Fitting a nanobody to the helices and loops of btrV

The target was the putative anti-sigma factor antagonist btrV from Methanomicrobiaceae. Its site mixes hydrophobic side chains with serines and charges of both signs, spread over helices and loops. The chemical problem was to cover the nonpolar surface without burying polar groups that would lose their water and find no new partner.

Target sequence: MANACGISAHTGESGAVISVTGRIDASSAGLLDTELSRLIDGGERAIIVEMGGLEYISSSGLRVLLAAKKNLKRSGGDLSIATLTPFVREVFEISGFLRIFLVYESVEEATERKGLTG

Starting nanobody sequence: EVQLVESGGGLVQPGGSLTLSCAASGFTVSERFMAWYRQAPGKKRELVAGIFPDGLPAYMDSVKGRFTISRDNAKNSVYLQMNSLRAEDTAVYYCAASDGSSGRAKKYWGQGTLVTVSS

Backbone model:
């Protein structure tokens, strides 16, 4: 039975946005890893992960996010988060991720803060 | 009806150990993110430790290496082993379960169990 995990990506001049919905668990964390890797290998340096529809994230999903951020930082980019649901915010808090990741209230805010066209 | 019943609190000296238990009914603990929160007098309730449905734990920084969360699916229970206790660990400890279905719905809480660390 498939996990209720949806992942879509949109690229543009100001970077890429990955929207993640449903649940990321051990069986679906690899899908997120694959999509992030695809964008990074394709040259994206500013990635926003939009989580407004994400109800759950496992330790495996957290590790995928951390690895992607480290990869982007090495090339002068970054991975930031837009819109945390209450439960996922608590998970980020207990895992120390609120101190690691830039978290925005919306994709629009995240894009504005990363905007190089100023 | 969802119920969470904490037990195991008490008075303990600094450096001592204590095990908290949380017996759950009305749902299966392995299907939800289960957590221990604590609230000291005059402070906000804080998340101390959690255990994911897949069995992996997470801890707040100040308790890492001292506290261990675990789960016994046969007893539908969650535990918090607290070692090397300090005065700052004094608080009422609450077991909590998330709704699990939406990630933002209300949590279910137990009544709390008091832990006092004092010489």
């Amino acid at each position: 039975m498939a996990n209720a995990c949806g992942i879509s990506a949109h690229t543009g001049e100001s970077g890429a946005v990955i929207s993640v919905t449903g649940r990321i668990d051990a069986s679906s964390a690899g899908l997120l890893d694959t999509e992030l890797s695809r964008l990074i290998d394709g040259g994206e340096r500013a990635i926003i992960v939009e989580m407004g529809g994400l109800e759950y994230i496992s330790s495996s999903g957290l590790r995928v996010l951390l690895a992607a951020k480290k990869n982007l930082k090495r090339s002068g980019g970054d991975l930031s988060i837009a819109t945390l649901t209450p439960f996922v915010r608590e998970v980020f808090e207990i895992s120390g991720f609120l101190r690691i990741f830039l978290v925005y209230e919306s994709v629009e805010e995240a894009t504005e803060r990363k905007g190089l066209t100023g | 009806e969802v119920q969470l019943v904490e037990s195991g609190g008490g008075l303990v000296q600094p450096g001592g150990s204590l095990t908290l238990s949380c017996a759950a009914s009305g749902f299966t603990v392995s299907e939800r993110f289960m957590a221990w929160y604590r609230q000291a007098p005059g402070k906000k309730r804080e998340l101390v430790a959690g255990i994911f449905p897949d069995g992996l734990p997470a801890y707040m920084d100040s308790v890492k290496g001292r506290f261990t969360i675990s789960r016994d699916n046969a007893k539908n229970s969650v535990y918090l082993q607290m070692n090397s206790l300090r005065a700052e660990d004094t608080a009422v400890y609450y077991c909590a379960a998330s709704d699990g279905s939406s990630g933002r719905a209300k949590k279910y809480w137990g009544q709390g169990t008091l832990v006092t660390v004092s010489s």

All structures and binding outcomes here were predicted from modelled interfaces, and none was measured. Residues are numbered sequentially along each chain, not by an antibody scheme. Each variant was made from the incumbent, the best design so far, and compared with it.

1. Versus the starting design, F to L at position 52 was predicted to bind worse. In CDR2, F52 had rested against the target's S58, L62 and V91, whereas the leucine variant could not be placed reliably. A smaller side chain may have covered that patch less well than the flat ring. F52 stayed.

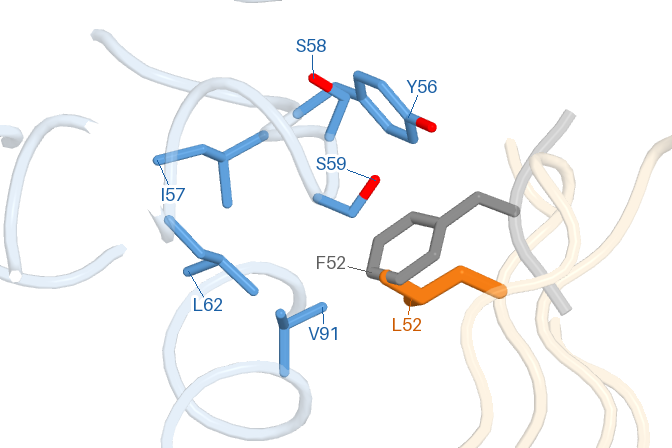
F to L at position 52, with the old side chain gray, the new one orange and target residues, including S58, L62 and V91, blue. Here and below, any dashes link polar atoms that lie close in one sampled model; the discussion ignores those that don't recur across predictions.

2. With F to V at position 33 and R to Q at position 104, affinity was expected to decrease. F33 in CDR1 had lain against the target's F87 and V91, while R104 in CDR3 only grazed its P86. No dependable pose emerged. Loss of aromatic packing was a plausible cause, but the mutations were not separated, and neither was kept.

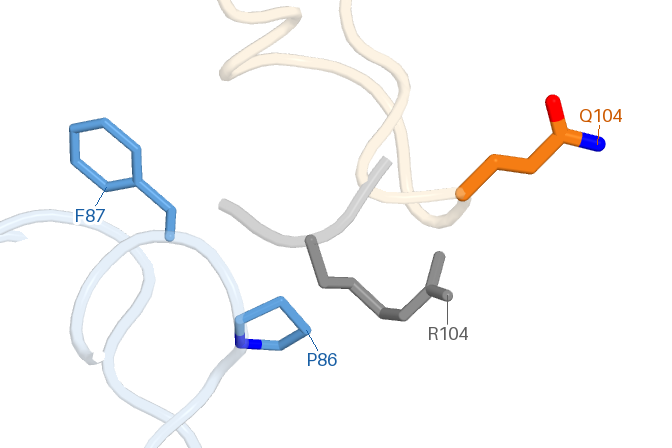
R to Q at position 104, overlaid on the earlier pose near target P86 and F87.

3. With D to I at position 54 in place, modelled binding was weaker than for the incumbent. This CDR2 aspartate had lightly touched the target's Y56, S58 and S59, and the variant's placement was uncertain. Isoleucine cannot hydrogen-bond through its side chain and perhaps suited these hydroxyl-bearing neighbours poorly. D54 was retained.

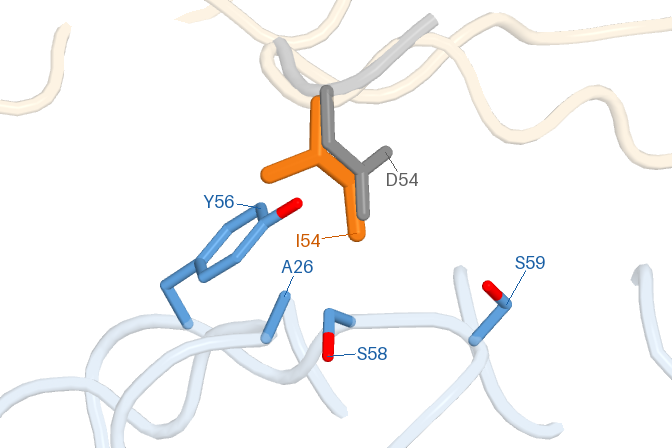
D to I at position 54, overlaid on the earlier pose near target Y56, S58 and S59.

4. G to P at position 103 came out weaker than the incumbent in the prediction. The CDR3 glycine had made only slight contact with the target's E55, and the variant had no trustworthy pose. Contacts did not explain the loss, although proline might have restricted a backbone that needed glycine's freedom. G103 remained.

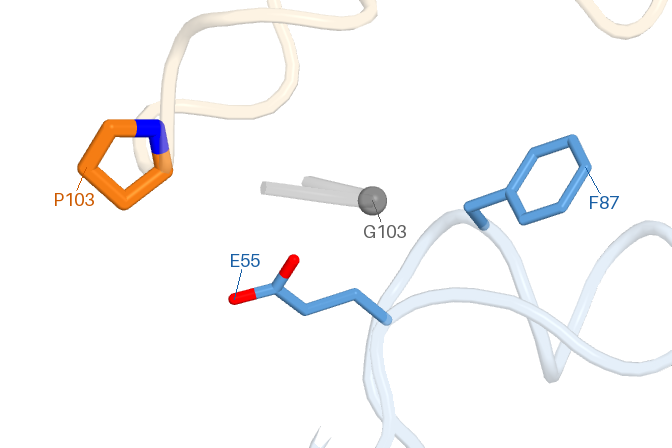
G to P at position 103, overlaid on the earlier pose near target E55 and F87.

5. Versus the incumbent, S to N at position 98 was predicted to bind better. Both side chains packed against the target's F87 from CDR3. Elsewhere, binder framework residue M60 gained contact with the target's E93 and I94, while binder L56 lost its packing against target S59. The benefit may therefore have come from a small shift in how the nanobody sat. This variant became the incumbent.

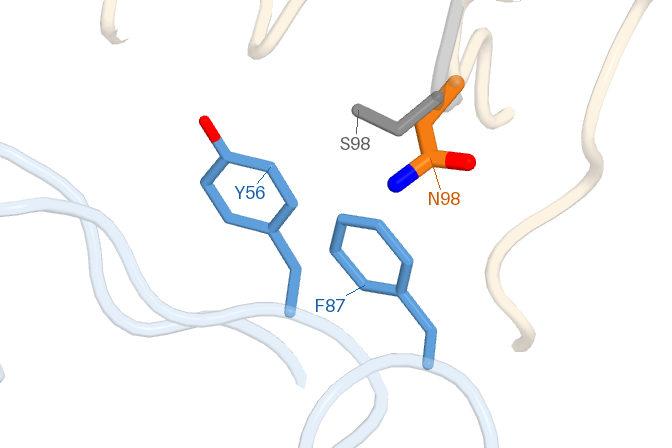
S to N at position 98 near target Y56 and F87, with the old binder overlaid on the new pose.

6. After R to P at position 104, affinity was expected to stay about the same. Proline, like arginine, merely brushed the target's E55. Binder M60 lost its contacts with target E93 and I94 at no evident net cost, a reason for caution in crediting any single contact. The incumbent kept R104.

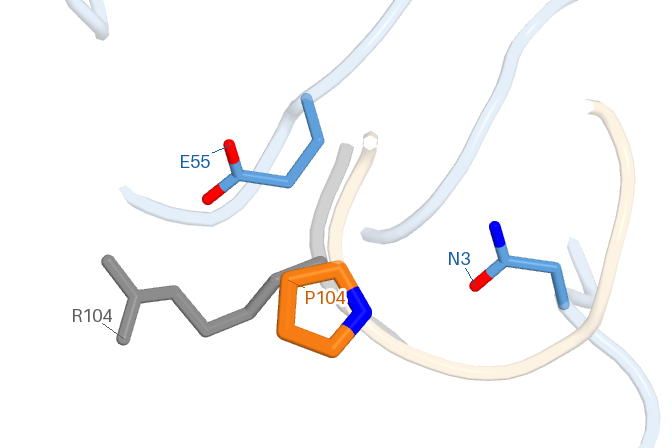
R to P at position 104, near target N3 and E55.

7. With R to K at position 104 in place, computed binding was about the same as for the incumbent. Lysine preserved the positive charge but made no lasting contact, suggesting that arginine's glancing approach to the target's E55 had contributed little. The incumbent was unchanged.

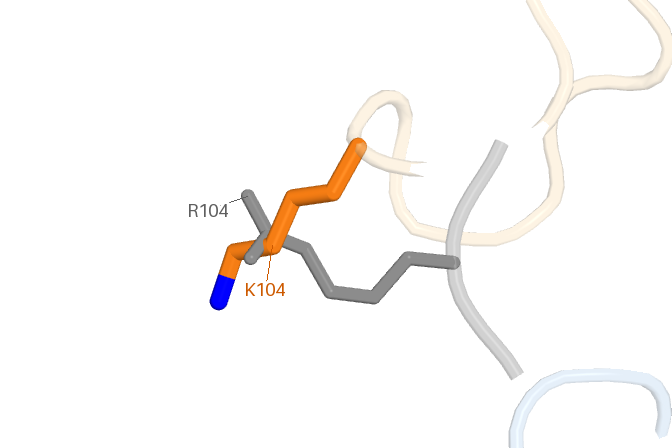
R to K at position 104, with the old binder overlaid on the new pose and no target residue close enough to draw.

8. F to Q at position 52 with A to K at position 105 was predicted to be far weaker than the incumbent. F52 had covered the target's S58, S59, L62 and V91, and A105 in CDR3 had sat against its E55. The variant found no convincing pose. A polar amide on partly hydrophobic surface, a long lysine crowding alanine's space, or both could have been responsible. The pair was dropped.

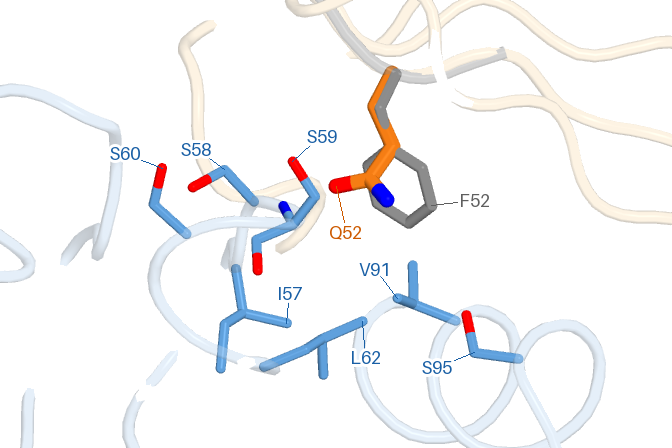
F to Q at position 52, overlaid on the earlier pose near target S58, S59, L62 and V91.

9. Versus the incumbent, N to T at position 98 with S to T at position 102 was predicted to bind better. T98 maintained the packing against the target's F87. In the same loop, S102 had skimmed the target's M1, A2 and N3, whereas T102 made no consistent contact. Threonine's branched side chain may have steadied CDR3, but the contacts neither explained the gain nor showed which mutation supplied it. Both were carried forward.

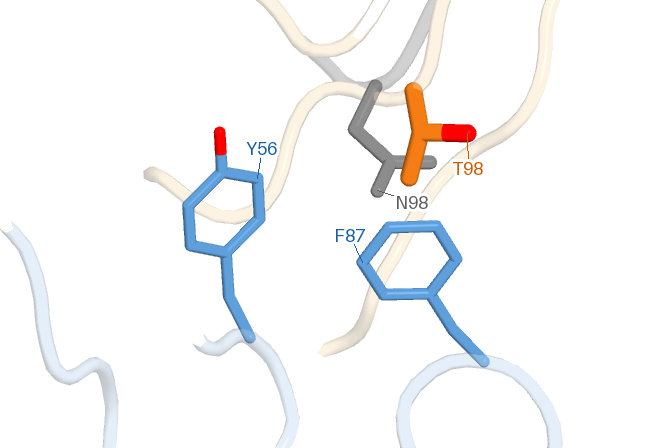
N to T at position 98, near target Y56 and F87.

10. With F to L at position 52 and L to F at position 56, affinity was expected to fall sharply. L52 still reached the target's V91 but lost S58, S59 and L62. Binder position 56, also in CDR2, traded faint contact with target S59 and R63 for faint contact with S95, and binder Y37 no longer packed against target E90. A ring added nearby apparently could not replace the one removed from position 52. The incumbent stood.

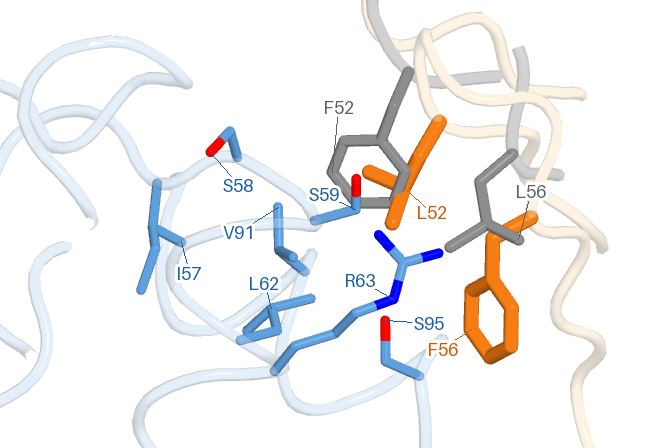
F to L at position 52 and L to F at position 56, near target S59, L62, R63, V91 and S95.

11. With G to T at position 100 in place, modelled binding was stronger than for the incumbent. This CDR3 glycine had scarcely reached the target's R23 and Y56. Threonine packed against both and against target F87, hydrogen-bonded to R23, and made a backbone hydrogen bond to target N3. Carrying both a hydroxyl and a methyl group, it seemed well matched to a spot where arginine adjoined aromatic rings. T100 joined the incumbent.

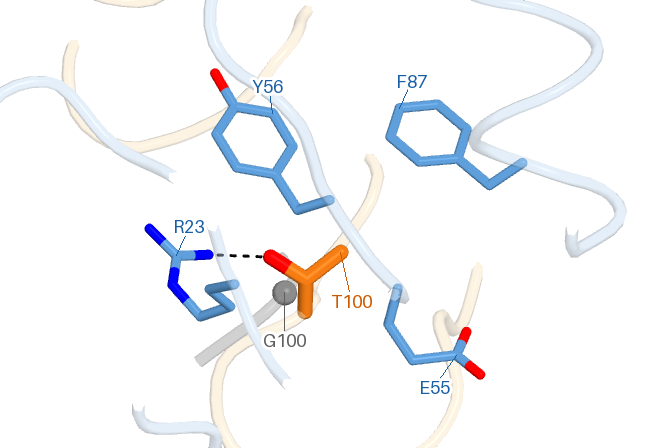
G to T at position 100, near target R23, Y56 and F87.

12. T to I at position 98 came out far weaker than the incumbent in the prediction. Threonine had leaned on the target's F87, but the isoleucine variant could not be positioned with confidence. Serine, asparagine and threonine had all been accommodated, so this position probably needed a compact, polar side chain despite its aromatic neighbour. T98 stayed.

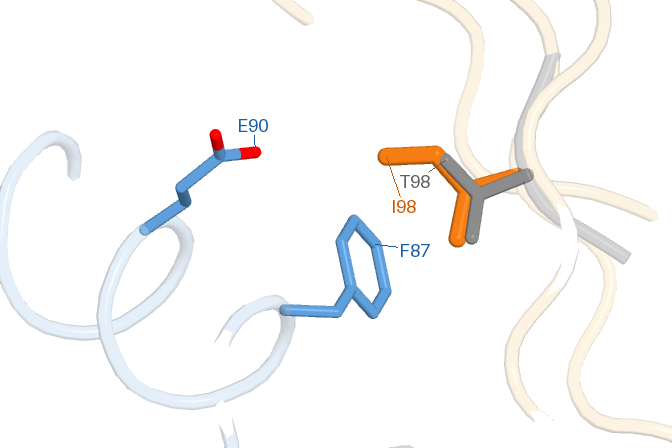
T to I at position 98, overlaid on the earlier pose near target F87 and E90.

13. Versus the incumbent, D to N at position 54 with S to Y at position 101 was predicted to bind far worse. The nanobody adopted a different pose: D54 had hydrogen-bonded to the target's S59, but N54 bonded to the backbone of its L98. In CDR3, S101 had grazed target N3 and R23, while Y101 found no stable partner. Either the lost charge or the added bulk might have disfavored the original arrangement. Neither mutation was kept.

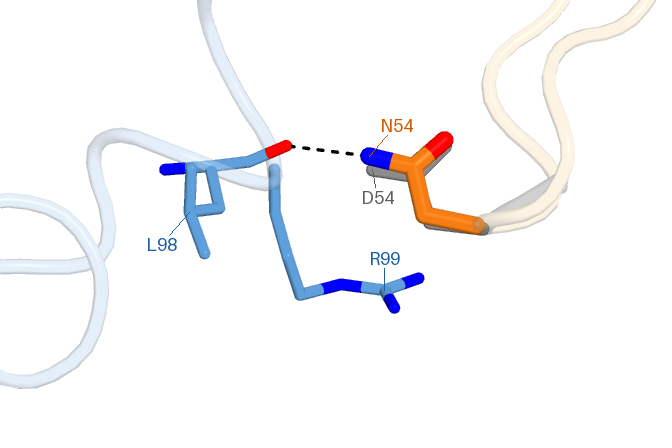
D to N at position 54 near target L98 and R99, with the old binder overlaid on the new pose.

14. After P to V at position 53, affinity was expected to decrease. Both residues made only marginal contact with the target's Y56. Elsewhere, binder S101 gained a backbone hydrogen bond to target N3, but binder M60 and T100 lost their packing against target E93 and F87, respectively. Proline may have held CDR2 in a shape that helped seat the rest of the interface. It was retained.

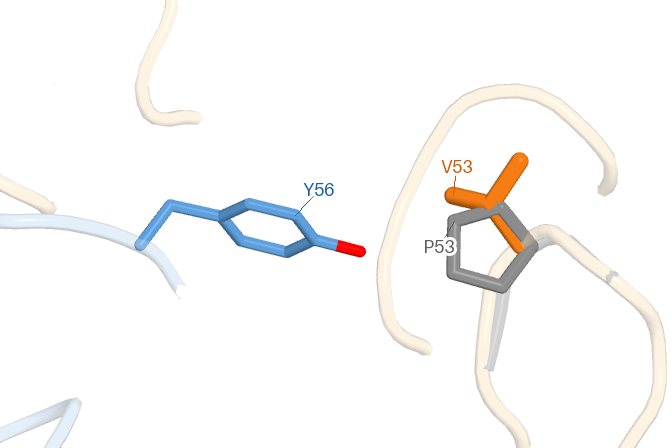
P to V at position 53, beside target Y56.

15. With F to L at position 52 alone in this later background, computed binding was weaker than for the incumbent. Leucine held on to the target's S59 but gave up S58, L62 and V91. Its CDR2 neighbours gained contacts: P53 packed against target Y56, L56 packed against target S59, and D54 hydrogen-bonded to that serine's backbone. Binder R104 lost its packing against target E55. The additions apparently did not make up for the ring's hydrophobic coverage, and F52 remained.

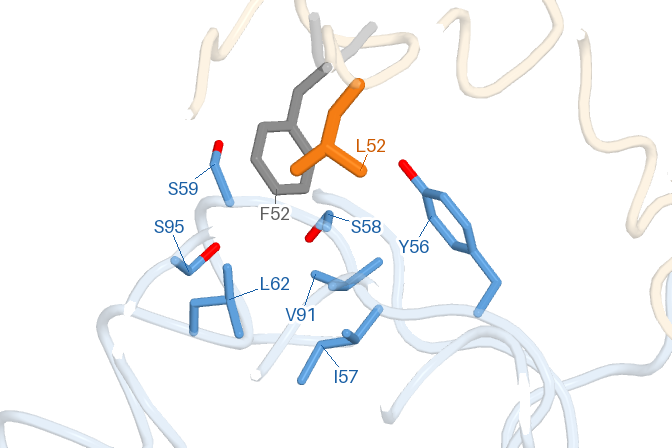
F to L at position 52, near target S58, S59, L62 and V91.

16. T to S at position 100 was predicted to be weaker than the incumbent. Serine preserved the backbone hydrogen bond to the target's N3 and the packing against its Y56, but lost the hydrogen bond to target R23 and the packing against R23 and F87. Threonine's extra methyl group thus probably both filled space and oriented the hydroxyl. T100 stayed.

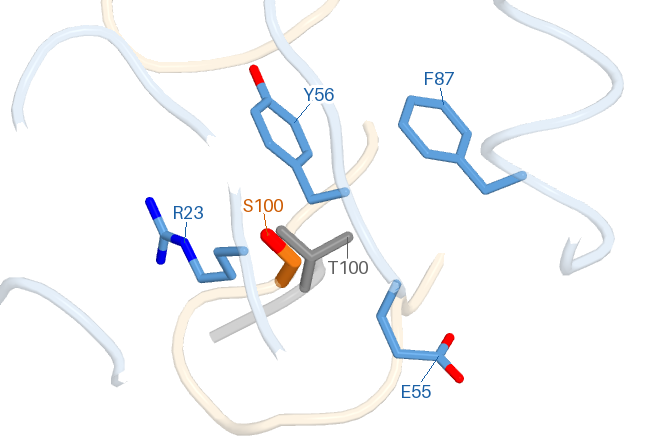
T to S at position 100, near target R23, Y56 and F87.

17. Versus the incumbent, R to P at position 104 was predicted to bind better. Arginine had packed against the target's E55, which proline only brushed, but binder T102 now settled against target M1. The same mutation had been neutral in variant 6, before T98, T100 and T102 were present. Proline may have stabilized a loop shape that became useful only in the altered CDR3. This variant became the incumbent.

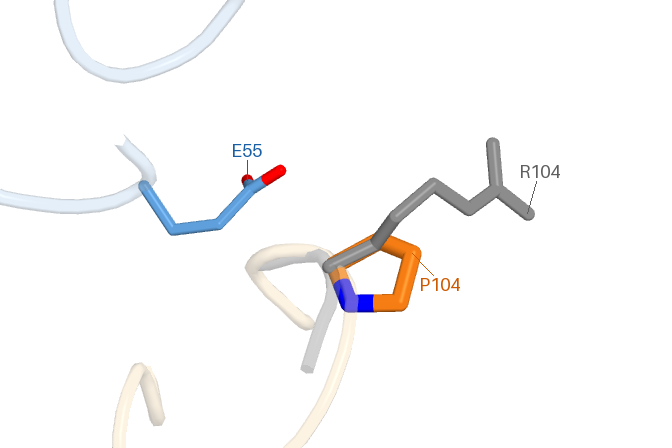
R to P at position 104, beside target E55.

18. With T to I at position 100 and T to M at position 102, affinity was expected to drop steeply. I100 kept only the packing against the target's Y56, losing the hydrogen bonds to its N3 and R23 and the packing against R23 and F87. M102 hardly reached target M1, although binder L56 gained packing against target S59. The loss of threonine's polar contacts was a likely contributor, but the two mutations could not be disentangled. Both were dropped.

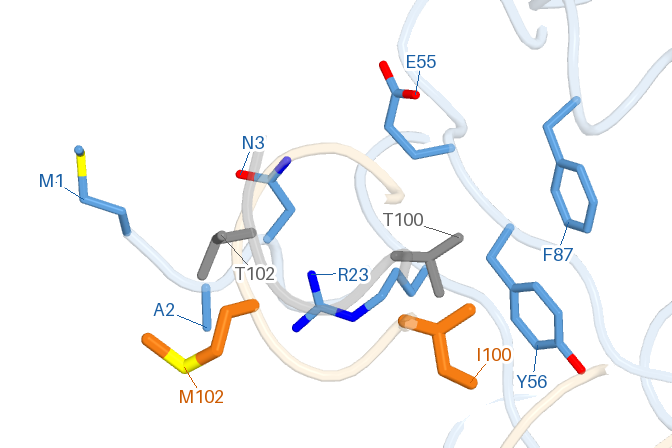
T to I at position 100 and T to M at position 102, near target M1, N3, R23, Y56 and F87.

The best design overall was variant 17, predicted to bind far better than the start. It differed only in CDR3, by S to T at position 98, G to T at position 100, S to T at position 102 and R to P at position 104, and its interface was modelled with confidence.

Final nanobody sequence: EVQLVESGGGLVQPGGSLTLSCAASGFTVSERFMAWYRQAPGKKRELVAGIFPDGLPAYMDSVKGRFTISRDNAKNSVYLQMNSLRAEDTAVYYCAATDTSTGPAKKYWGQGTLVTVSS

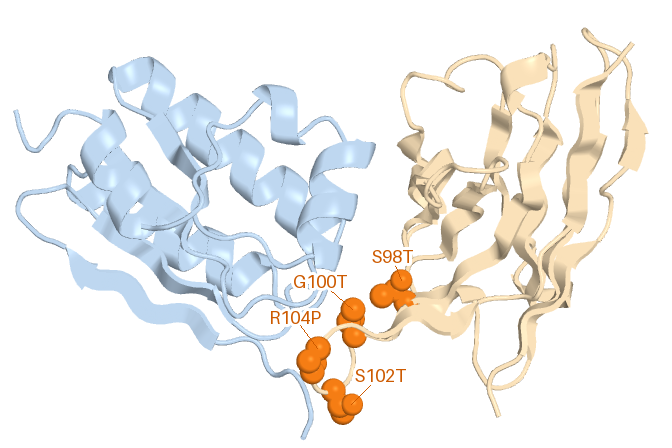
The whole final complex, with the target pale blue, the binder pale orange and side chains that differ from the start as orange spheres.

Against this target, the predictions favored a hydrophobic core bordered by matched polar groups. The best-supported part of that core was binder F52, whose ring spanned target S58, S59, L62 and V91. Binder F33 met target F87, while binder L47, A58 and M60 gathered around target I94. At the border, binder D54 hydrogen-bonded to target S59 and formed a salt bridge with R63, binder Y37 and K107 engaged target E90, and binder D61 paired with target R99. Of these supporting residues, only D54 was mutated alone, so the roles of the others rested mainly on the modelled structure.

In CDR3, the predictions favored a compact polar residue at position 98 against target F87, and threonine at position 100 to combine hydrogen bonding and packing around target N3, R23, Y56 and F87. The loop's backbone also took part, bonding to target N3 through S101 and G103 and to target E55 through A105. Shape seemed to matter even where contact was slight, with proline preferred at binder position 53, glycine over proline at 103, and proline at 104 once the threonines were present. The predictions argued against removing the ring at 52, trimming the threonine at 100, or putting a bulky hydrophobic residue such as isoleucine in place of the polar ones at 54 and 98.